# Tuning a nanobody against a YCII-related protein

The target is a YCII-related domain-containing protein from Croceicoccus, possibly a single domain of it, and the binder is a 113-residue nanobody. All the structures and binding outcomes here are computed predictions, not measurements.

Target sequence: MFILDITYTAPTERMDELLPDHVAWLEKGRDAGRFVAWGRKVPRTGGMVFAVGVRVEIEAEAQRDPFVANGAASVTVIEFDAKFAAEGLEALRR

Starting nanobody: EVQLVESGGGVVQPGGSLRLSCVASRIDFGDDAMAWYRQTPGNQRDWLATISFDGRTNYADSVKGRFTVSRDNAKNTVYLQMNSLRPEDTALYYCRDLDFMYWGQGTLVTVSS

Co-folded model of the target and the binder:
Amino acid sequence: MFILDITYTAPTERMDELLPDHVAWLEKGRDAGRFVAWGRKVPRTGGMVFAVGVRVEIEAEAQRDPFVANGAASVTVIEFDAKFAAEGLEALRR
Amino acid sequence: EVQLVESGGGVVQPGGSLRLSCVASRIDFGDDAMAWYRQTPGNQRDWLATISFDGRTNYADSVKGRFTVSRDNAKNTVYLQMNSLRPEDTALYYCRDLDFMYWGQGTLVTVSS
Repeated sequence: MFILDITYTAPTERMDELLPDHVAWLEKGRDAGRFVAWGRKVPRTGGMVFAVGVRVEIEAEAQRDPFVANGAASVTVIEFDAKFAAEGLEALRR
Repeated sequence: EVQLVESGGGVVQPGGSLRLSCVASRIDFGDDAMAWYRQTPGNQRDWLATISFDGRTNYADSVKGRFTVSRDNAKNTVYLQMNSLRPEDTALYYCRDLDFMYWGQGTLVTVSS
């Protein structure tokens, strides 16, 4: 399991412009079975994407995020070995 | 069981106007970006407009100056004001919550003489 830890580095107006493209990227990753959860950080400093696959492919996919590809965000790929997941959250252990 | 319900579609002559509404249930979308898309048969859904949680707007070039997106968070509703409608605006119009990625069922707009 991987976590894409995304931090915004551009002004709010620039993030707004890129948002539909970013959402399309999320949707493609979900439809491919690569992204299994995501959400916005609180406060609104960025987001996190939970992904399954192999590290080299997930790192490449993180760079294809329109936020990252256009220089509007940075991303850190964190590998996470889930030792426990509650009932209904078994995807976290992949 | 988040539901987005679009309404306000119909048949209108070229140059006419329509106002679409999208009402959300079972969520408070006050923290979410909301968007309008449209789809013609055999094509992908095309993005038209986005409104941020605090009211900032962005538009596709094809509709800029003719369409206006707005929101009323107290009513959990987002609007699309469509002016100067053209036959090529004929489509099924969808509301979308970009934070939850939920789609409405769509409302049909037909622009014909």

Residues are numbered sequentially along each chain, without an antibody numbering scheme.

The nanobody starts out lying across a helical stretch of the target and the strand beside it. In CDR3, L98 rests on target L19 and V23, while M101 lies against V23, L26, E27 and W38. Nearby, binder R96 and D99 form salt bridges with target E27 and R40, respectively.

CDR2 sets F53 against target R44, N58 against E17, and R56 against T12, with a salt bridge to D16. The backbone of CDR1's D31 hydrogen-bonds to R44, and framework W47 covers target P20.

Each mutant is compared with the parent, the best design at that point.

## D32W, R56N and M101G

Together, D32W, R56N and M101G are predicted to diminish binding sharply, with no reliable pose. Binder D32 only grazed target R44, but R56 paired with D16 and M101 filled the surface around V23 and W38. Glycine leaves that surface bare, a plausible cost, though the mutations cannot be separated here.

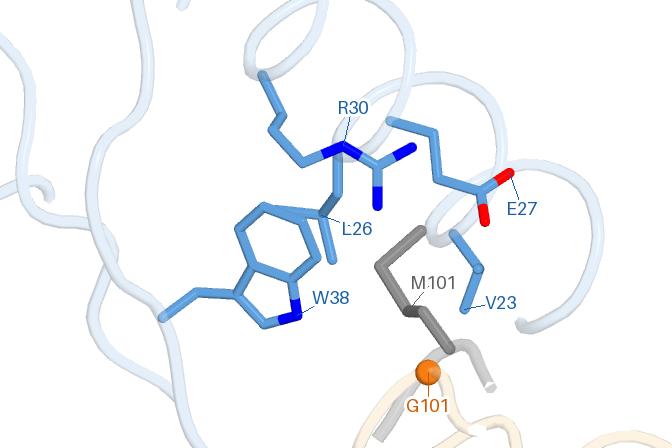
M101G beside target V23, L26, E27, R30 and W38, with the old side chain gray, the new one orange and target residues blue. In every panel, a dashed line is a polar contact in that particular model; only those that persist from model to model count as bonds in the text.

## A33N and L98F

Pairing A33N in CDR1 with L98F in CDR3 is predicted to boost binding. N33 settles against target L19, which alanine hardly reached, and F98 adds P20 to leucine's contacts with L19 and V23. Fuller coverage of this nonpolar patch may outweigh the contacts lost between binder N58 and target E17 and between M101 and L26. This mutant becomes the parent.

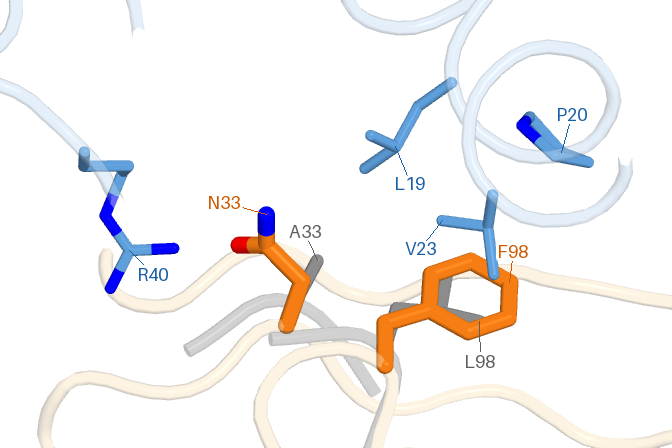
L98F and A33N with target L19, P20, V23 and R40.

## R96N and F98W

Predicted binding falls steeply with R96N and F98W, and the pose becomes uncertain. Asparagine cannot replace arginine's salt bridge to target E27, and tryptophan may be too large for phenylalanine's place on L19, P20 and V23. Either could be responsible.

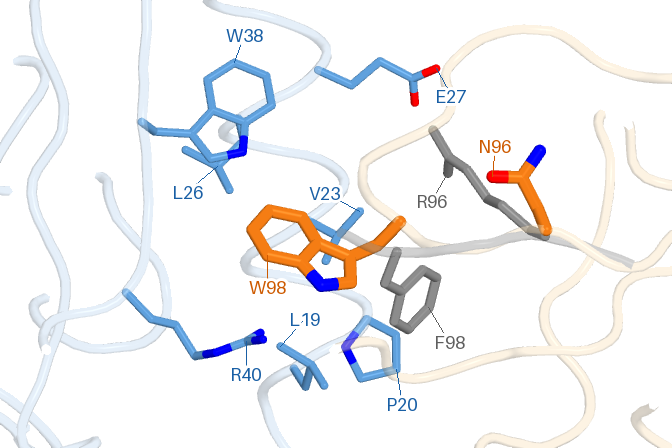
F98W and R96N overlaid on the earlier design's pose, near target L19, P20, V23, E27 and W38.

## R56K, R96D and D99A

The R56K, R96D and D99A mutant is predicted to greatly diminish binding and yields no dependable pose. All three positions formed salt bridges. Lysine keeps a positive charge for target D16, but D96 would face the like-charged E27, and A99 cannot pair with R40.

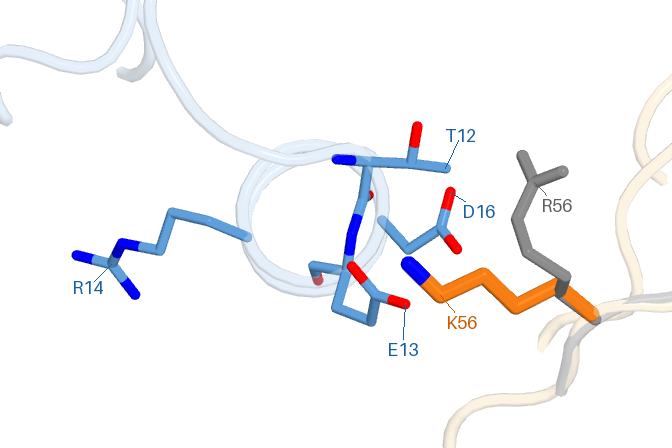
R56K overlaid on the earlier design's pose, near target T12, E13, R14 and D16.

## F53Q and N58H

Two CDR2 mutations, F53Q and N58H, are predicted to diminish binding. H58 reaches target E17 as well as D16, but Q53 gives up phenylalanine's packing against R44. An aromatic ring stacks well on arginine, so that loss may matter in this parent.

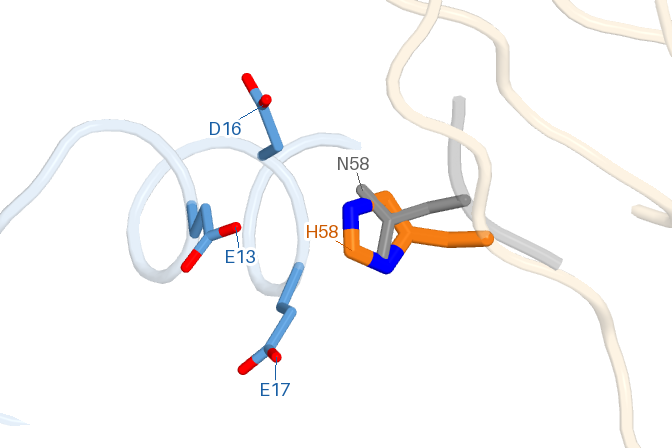
N58H with target E13, D16 and E17.

## R56N

On its own, R56N is predicted to boost binding. Arginine's salt bridge to target D16 becomes a hydrogen bond from asparagine. Binder S52 now also hydrogen-bonds to D16, and F53 picks up T12. The shorter side chain seems to let CDR2 nestle closer, and it is carried forward. Its earlier appearance alongside D32W and M101G was a poor guide to its value.

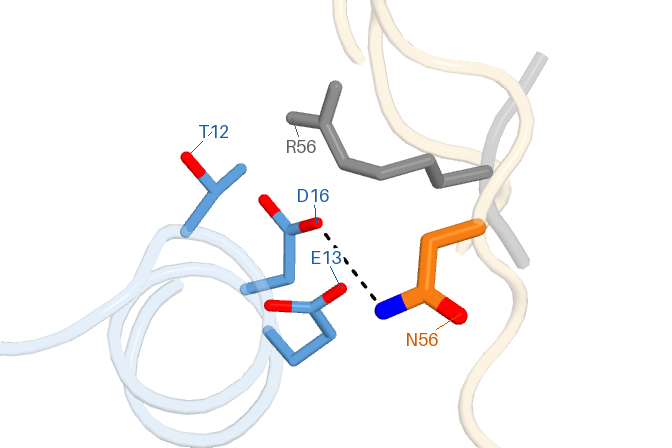
R56N with target T12, E13 and D16.

## D32H, F53S and M101L

Combining D32H, F53S and M101L is predicted to diminish binding substantially. S53 merely skims target R40 and R44, where phenylalanine packed on T12 and R44. L101 keeps V23 and W38 but loses E27. H32 only brushes R40, and a new backbone hydrogen bond from binder D31 to R40 apparently cannot compensate.

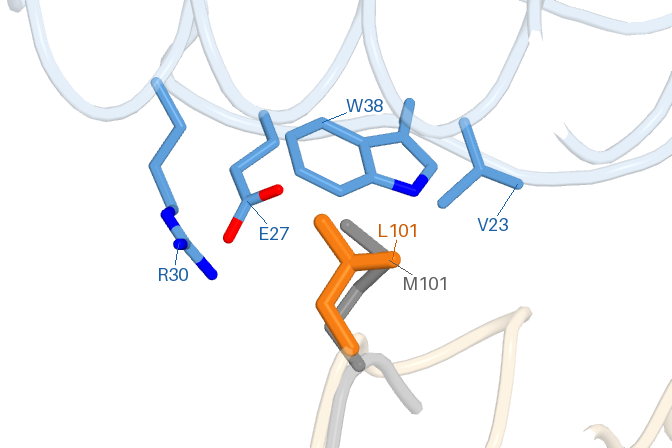
M101L with target V23, E27, R30 and W38.

## N33H, T50S and F98G

With N33H, T50S and F98G, modelled binding drops heavily. H33 keeps target L19 and gains a hydrogen bond to D16, but binder S52 loses its own, as does D31 with R44. S50 drops threonine's faint touch on P20. The likeliest cost is G98, which largely uncovers L19, P20 and V23.

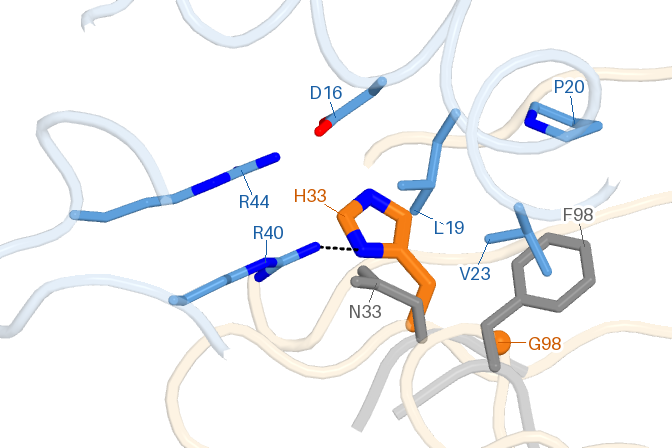
N33H and F98G with target D16, L19, P20, V23, R40 and R44.

## F53S and M101L

F53S and M101L, now without D32H, are predicted to diminish binding, though less severely than the trio. S53 trades packing on target T12 and R44 for a hydrogen bond to R40, while L101 keeps methionine's contacts and adds L26. Binder D54 gains a salt bridge to R44, and D99 a backbone hydrogen bond to W38. These gains leave the decline hard to explain, unless this parent depends on the F53 ring.

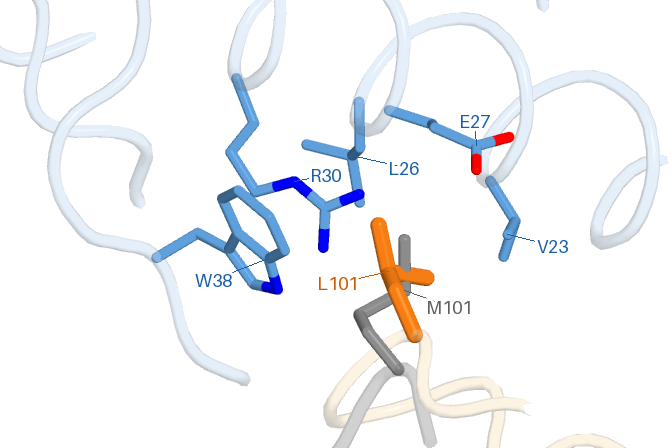
M101L with target V23, L26, E27, R30 and W38.

## D32H, F100L and M101L

A boost in binding is predicted for D32H, F100L and M101L. L101 extends methionine's footprint to target L26 and R30, L100 just reaches R30, and H32 makes no lasting contact. Binder D31 switches from R44 to R40, adding a salt bridge, and the retained F53 packs there too, although S52 lets go of D16. No single mutation can take the credit, and all three enter the parent.

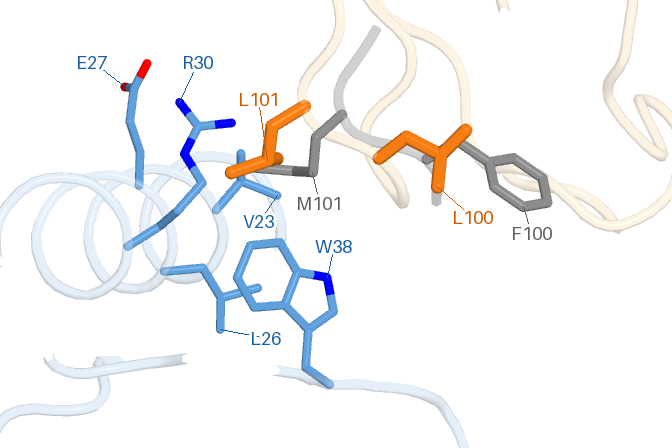
M101L and F100L with target V23, L26, E27, R30 and W38.

## F98I and L101W

F98I with L101W is predicted to diminish binding severely, leaving no trustworthy pose. Both positions stay hydrophobic, so shape is the probable issue. Branched isoleucine may not span target L19, P20 and V23, and tryptophan may crowd leucine's spot beside W38.

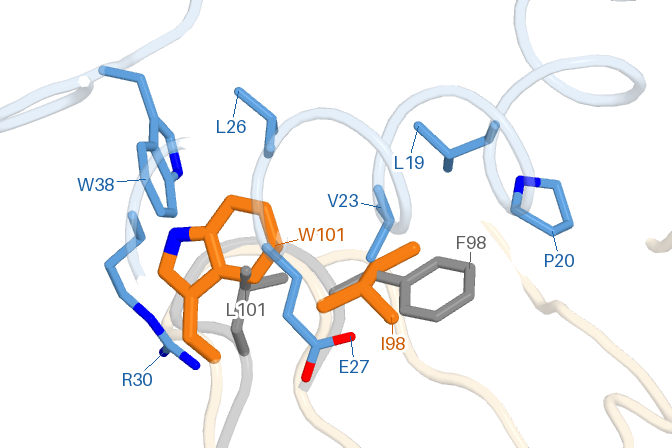
L101W and F98I overlaid on the earlier design's pose, near target L19, P20, V23, E27 and W38.

## F53S

F53S alone leaves predicted binding about the same. Serine loses most of the ring's contact with target R40 and R44, and binder D31 loses its salt bridge, but S52 regains its hydrogen bond to D16. The ring appears dispensable in this background. The parent is unchanged.

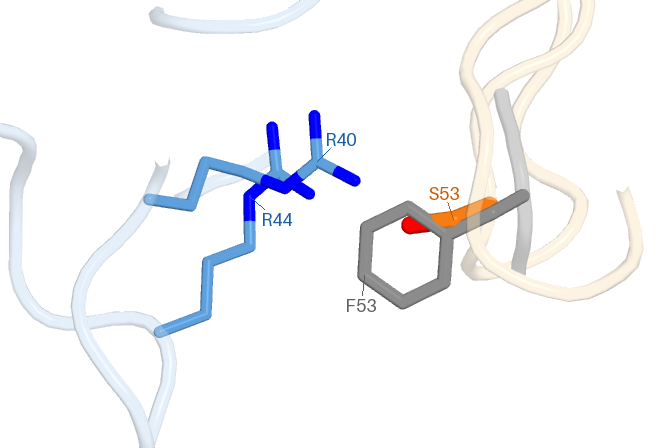
F53S with target R40 and R44.

## L101S

The single mutation L101S is predicted to diminish binding drastically, and no convincing pose remains. Leucine covered target V23, L26 and W38 and lay along E27 and R30. Small, polar serine can do little of that, which suggests that nonpolar bulk here anchors the interface.

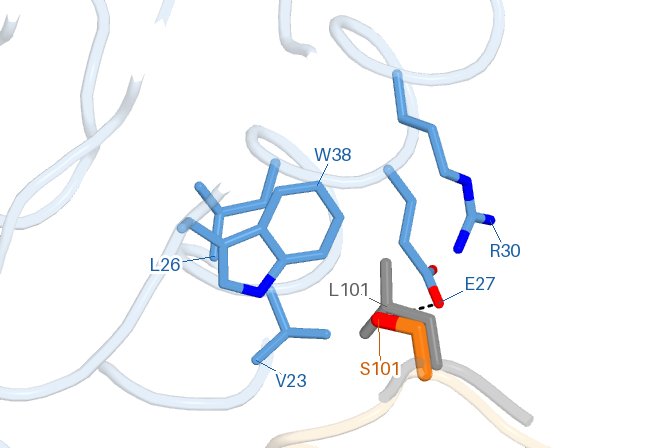
L101S with target V23, L26, E27, R30 and W38.

## N33G, F98Y and L100Y

Introducing N33G, F98Y and L100Y is predicted to diminish binding by a wide margin. Y98 keeps phenylalanine's partners, but G33 abandons target L19 and Y100 loses the light touch on R30. The binder's D54–R44 salt bridge and D99–W38 hydrogen bond also vanish. Tyrosine's hydroxyl may suit the nonpolar patch poorly, or glycine may loosen CDR1.

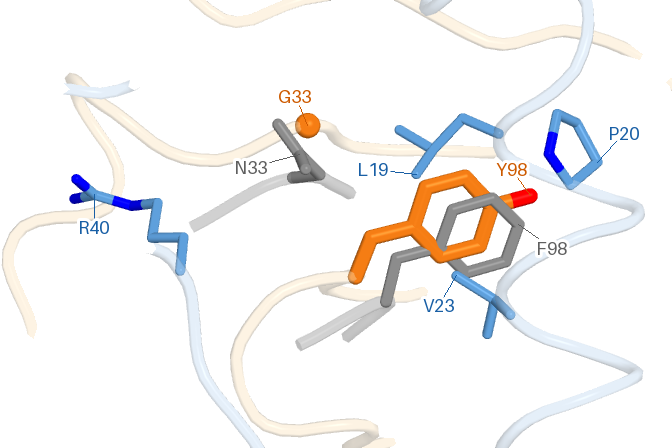
F98Y and N33G with target L19, P20, V23 and R40.

## F29V and F53T

F29V plus F53T is predicted to boost binding. Position 29 has no stable target contact before or after, and T53 only skims R40 and R44, where phenylalanine packed. Binder S52 hydrogen-bonds to target D16 again and D54 to T12, while D31's salt bridge and L101's contact with L26 disappear. The benefit may come indirectly from how the loops sit. Both mutations are kept.

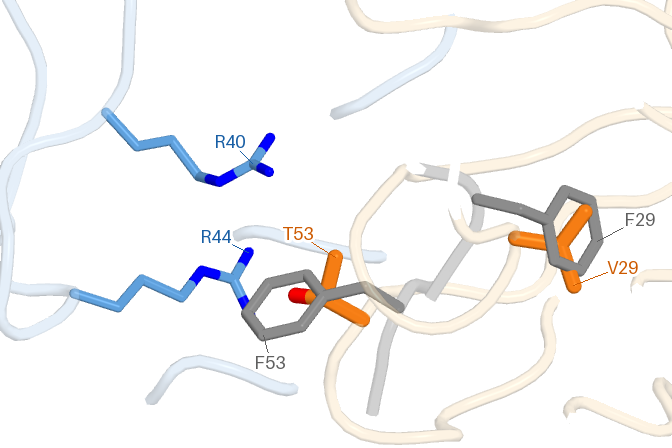
F53T and F29V with target R40 and R44.

## D31E

Computed binding is essentially unchanged by D31E. This CDR1 residue hydrogen-bonds to target R40 through its backbone either way, which probably explains why a longer side chain matters little. The parent keeps D31.

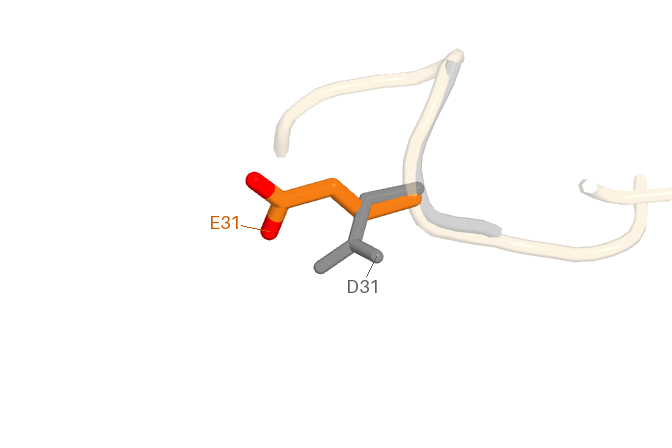
D31E, with no target residue close enough to be drawn.

## T53D and F98L

T53D and F98L are predicted to diminish binding considerably. D53 gains a salt bridge to target R40, but L98 no longer reaches P20. The binder's D31–R40 and D54–T12 hydrogen bonds go too. The new charge pair seems unable to offset these losses, and may itself disturb its neighbors.

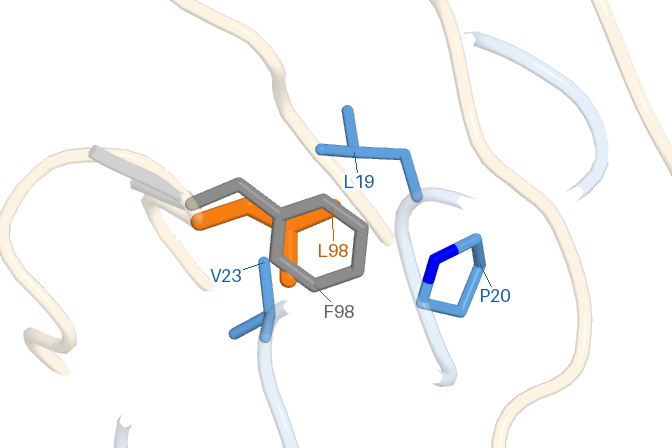
F98L with target L19, P20 and V23.

## What this target wants

The best design is the F29V and F53T mutant, which also carries D32H, A33N, R56N, L98F, F100L and M101L. It has a confident modelled interface and is predicted to bind far better than the start.

Final nanobody: EVQLVESGGGVVQPGGSLRLSCVASRIDVGDHNMAWYRQTPGNQRDWLATISTDGNTNYADSVKGRFTVSRDNAKNTVYLQMNSLRPEDTALYYCRDFDLLYWGQGTLVTVSS

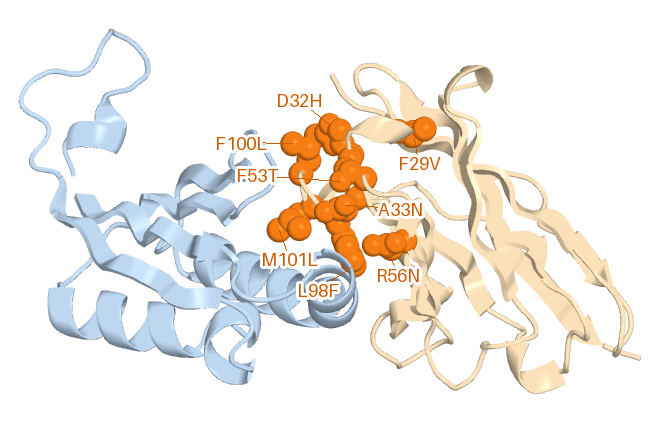
The final complex, with the target pale blue, the binder pale orange and side chains that differ from the start as orange spheres.

The predictions favor a well-fitted hydrophobic center: binder F98 over target L19, P20 and V23, flanked by N33 and W47, and leucine or methionine at 101 against V23 and W38. Around it, they favor keeping binder R96 opposite target E27 and D99 opposite R40, although neither was changed alone.

At target D16, compact hydrogen-bonding residues, binder N56 and S52, fare better than the original arginine salt bridge, with D54 reaching T12 and R44. Position 31 accepts either acidic residue, and 53 can be small and polar in the later backgrounds.

The clearest thing to avoid is a small, polar residue at 101. Every mutant that replaces F98, removes the charge pairs at 96 or 99, or puts glycine or tryptophan at 101 is also predicted to bind much worse, though each carries other mutations too.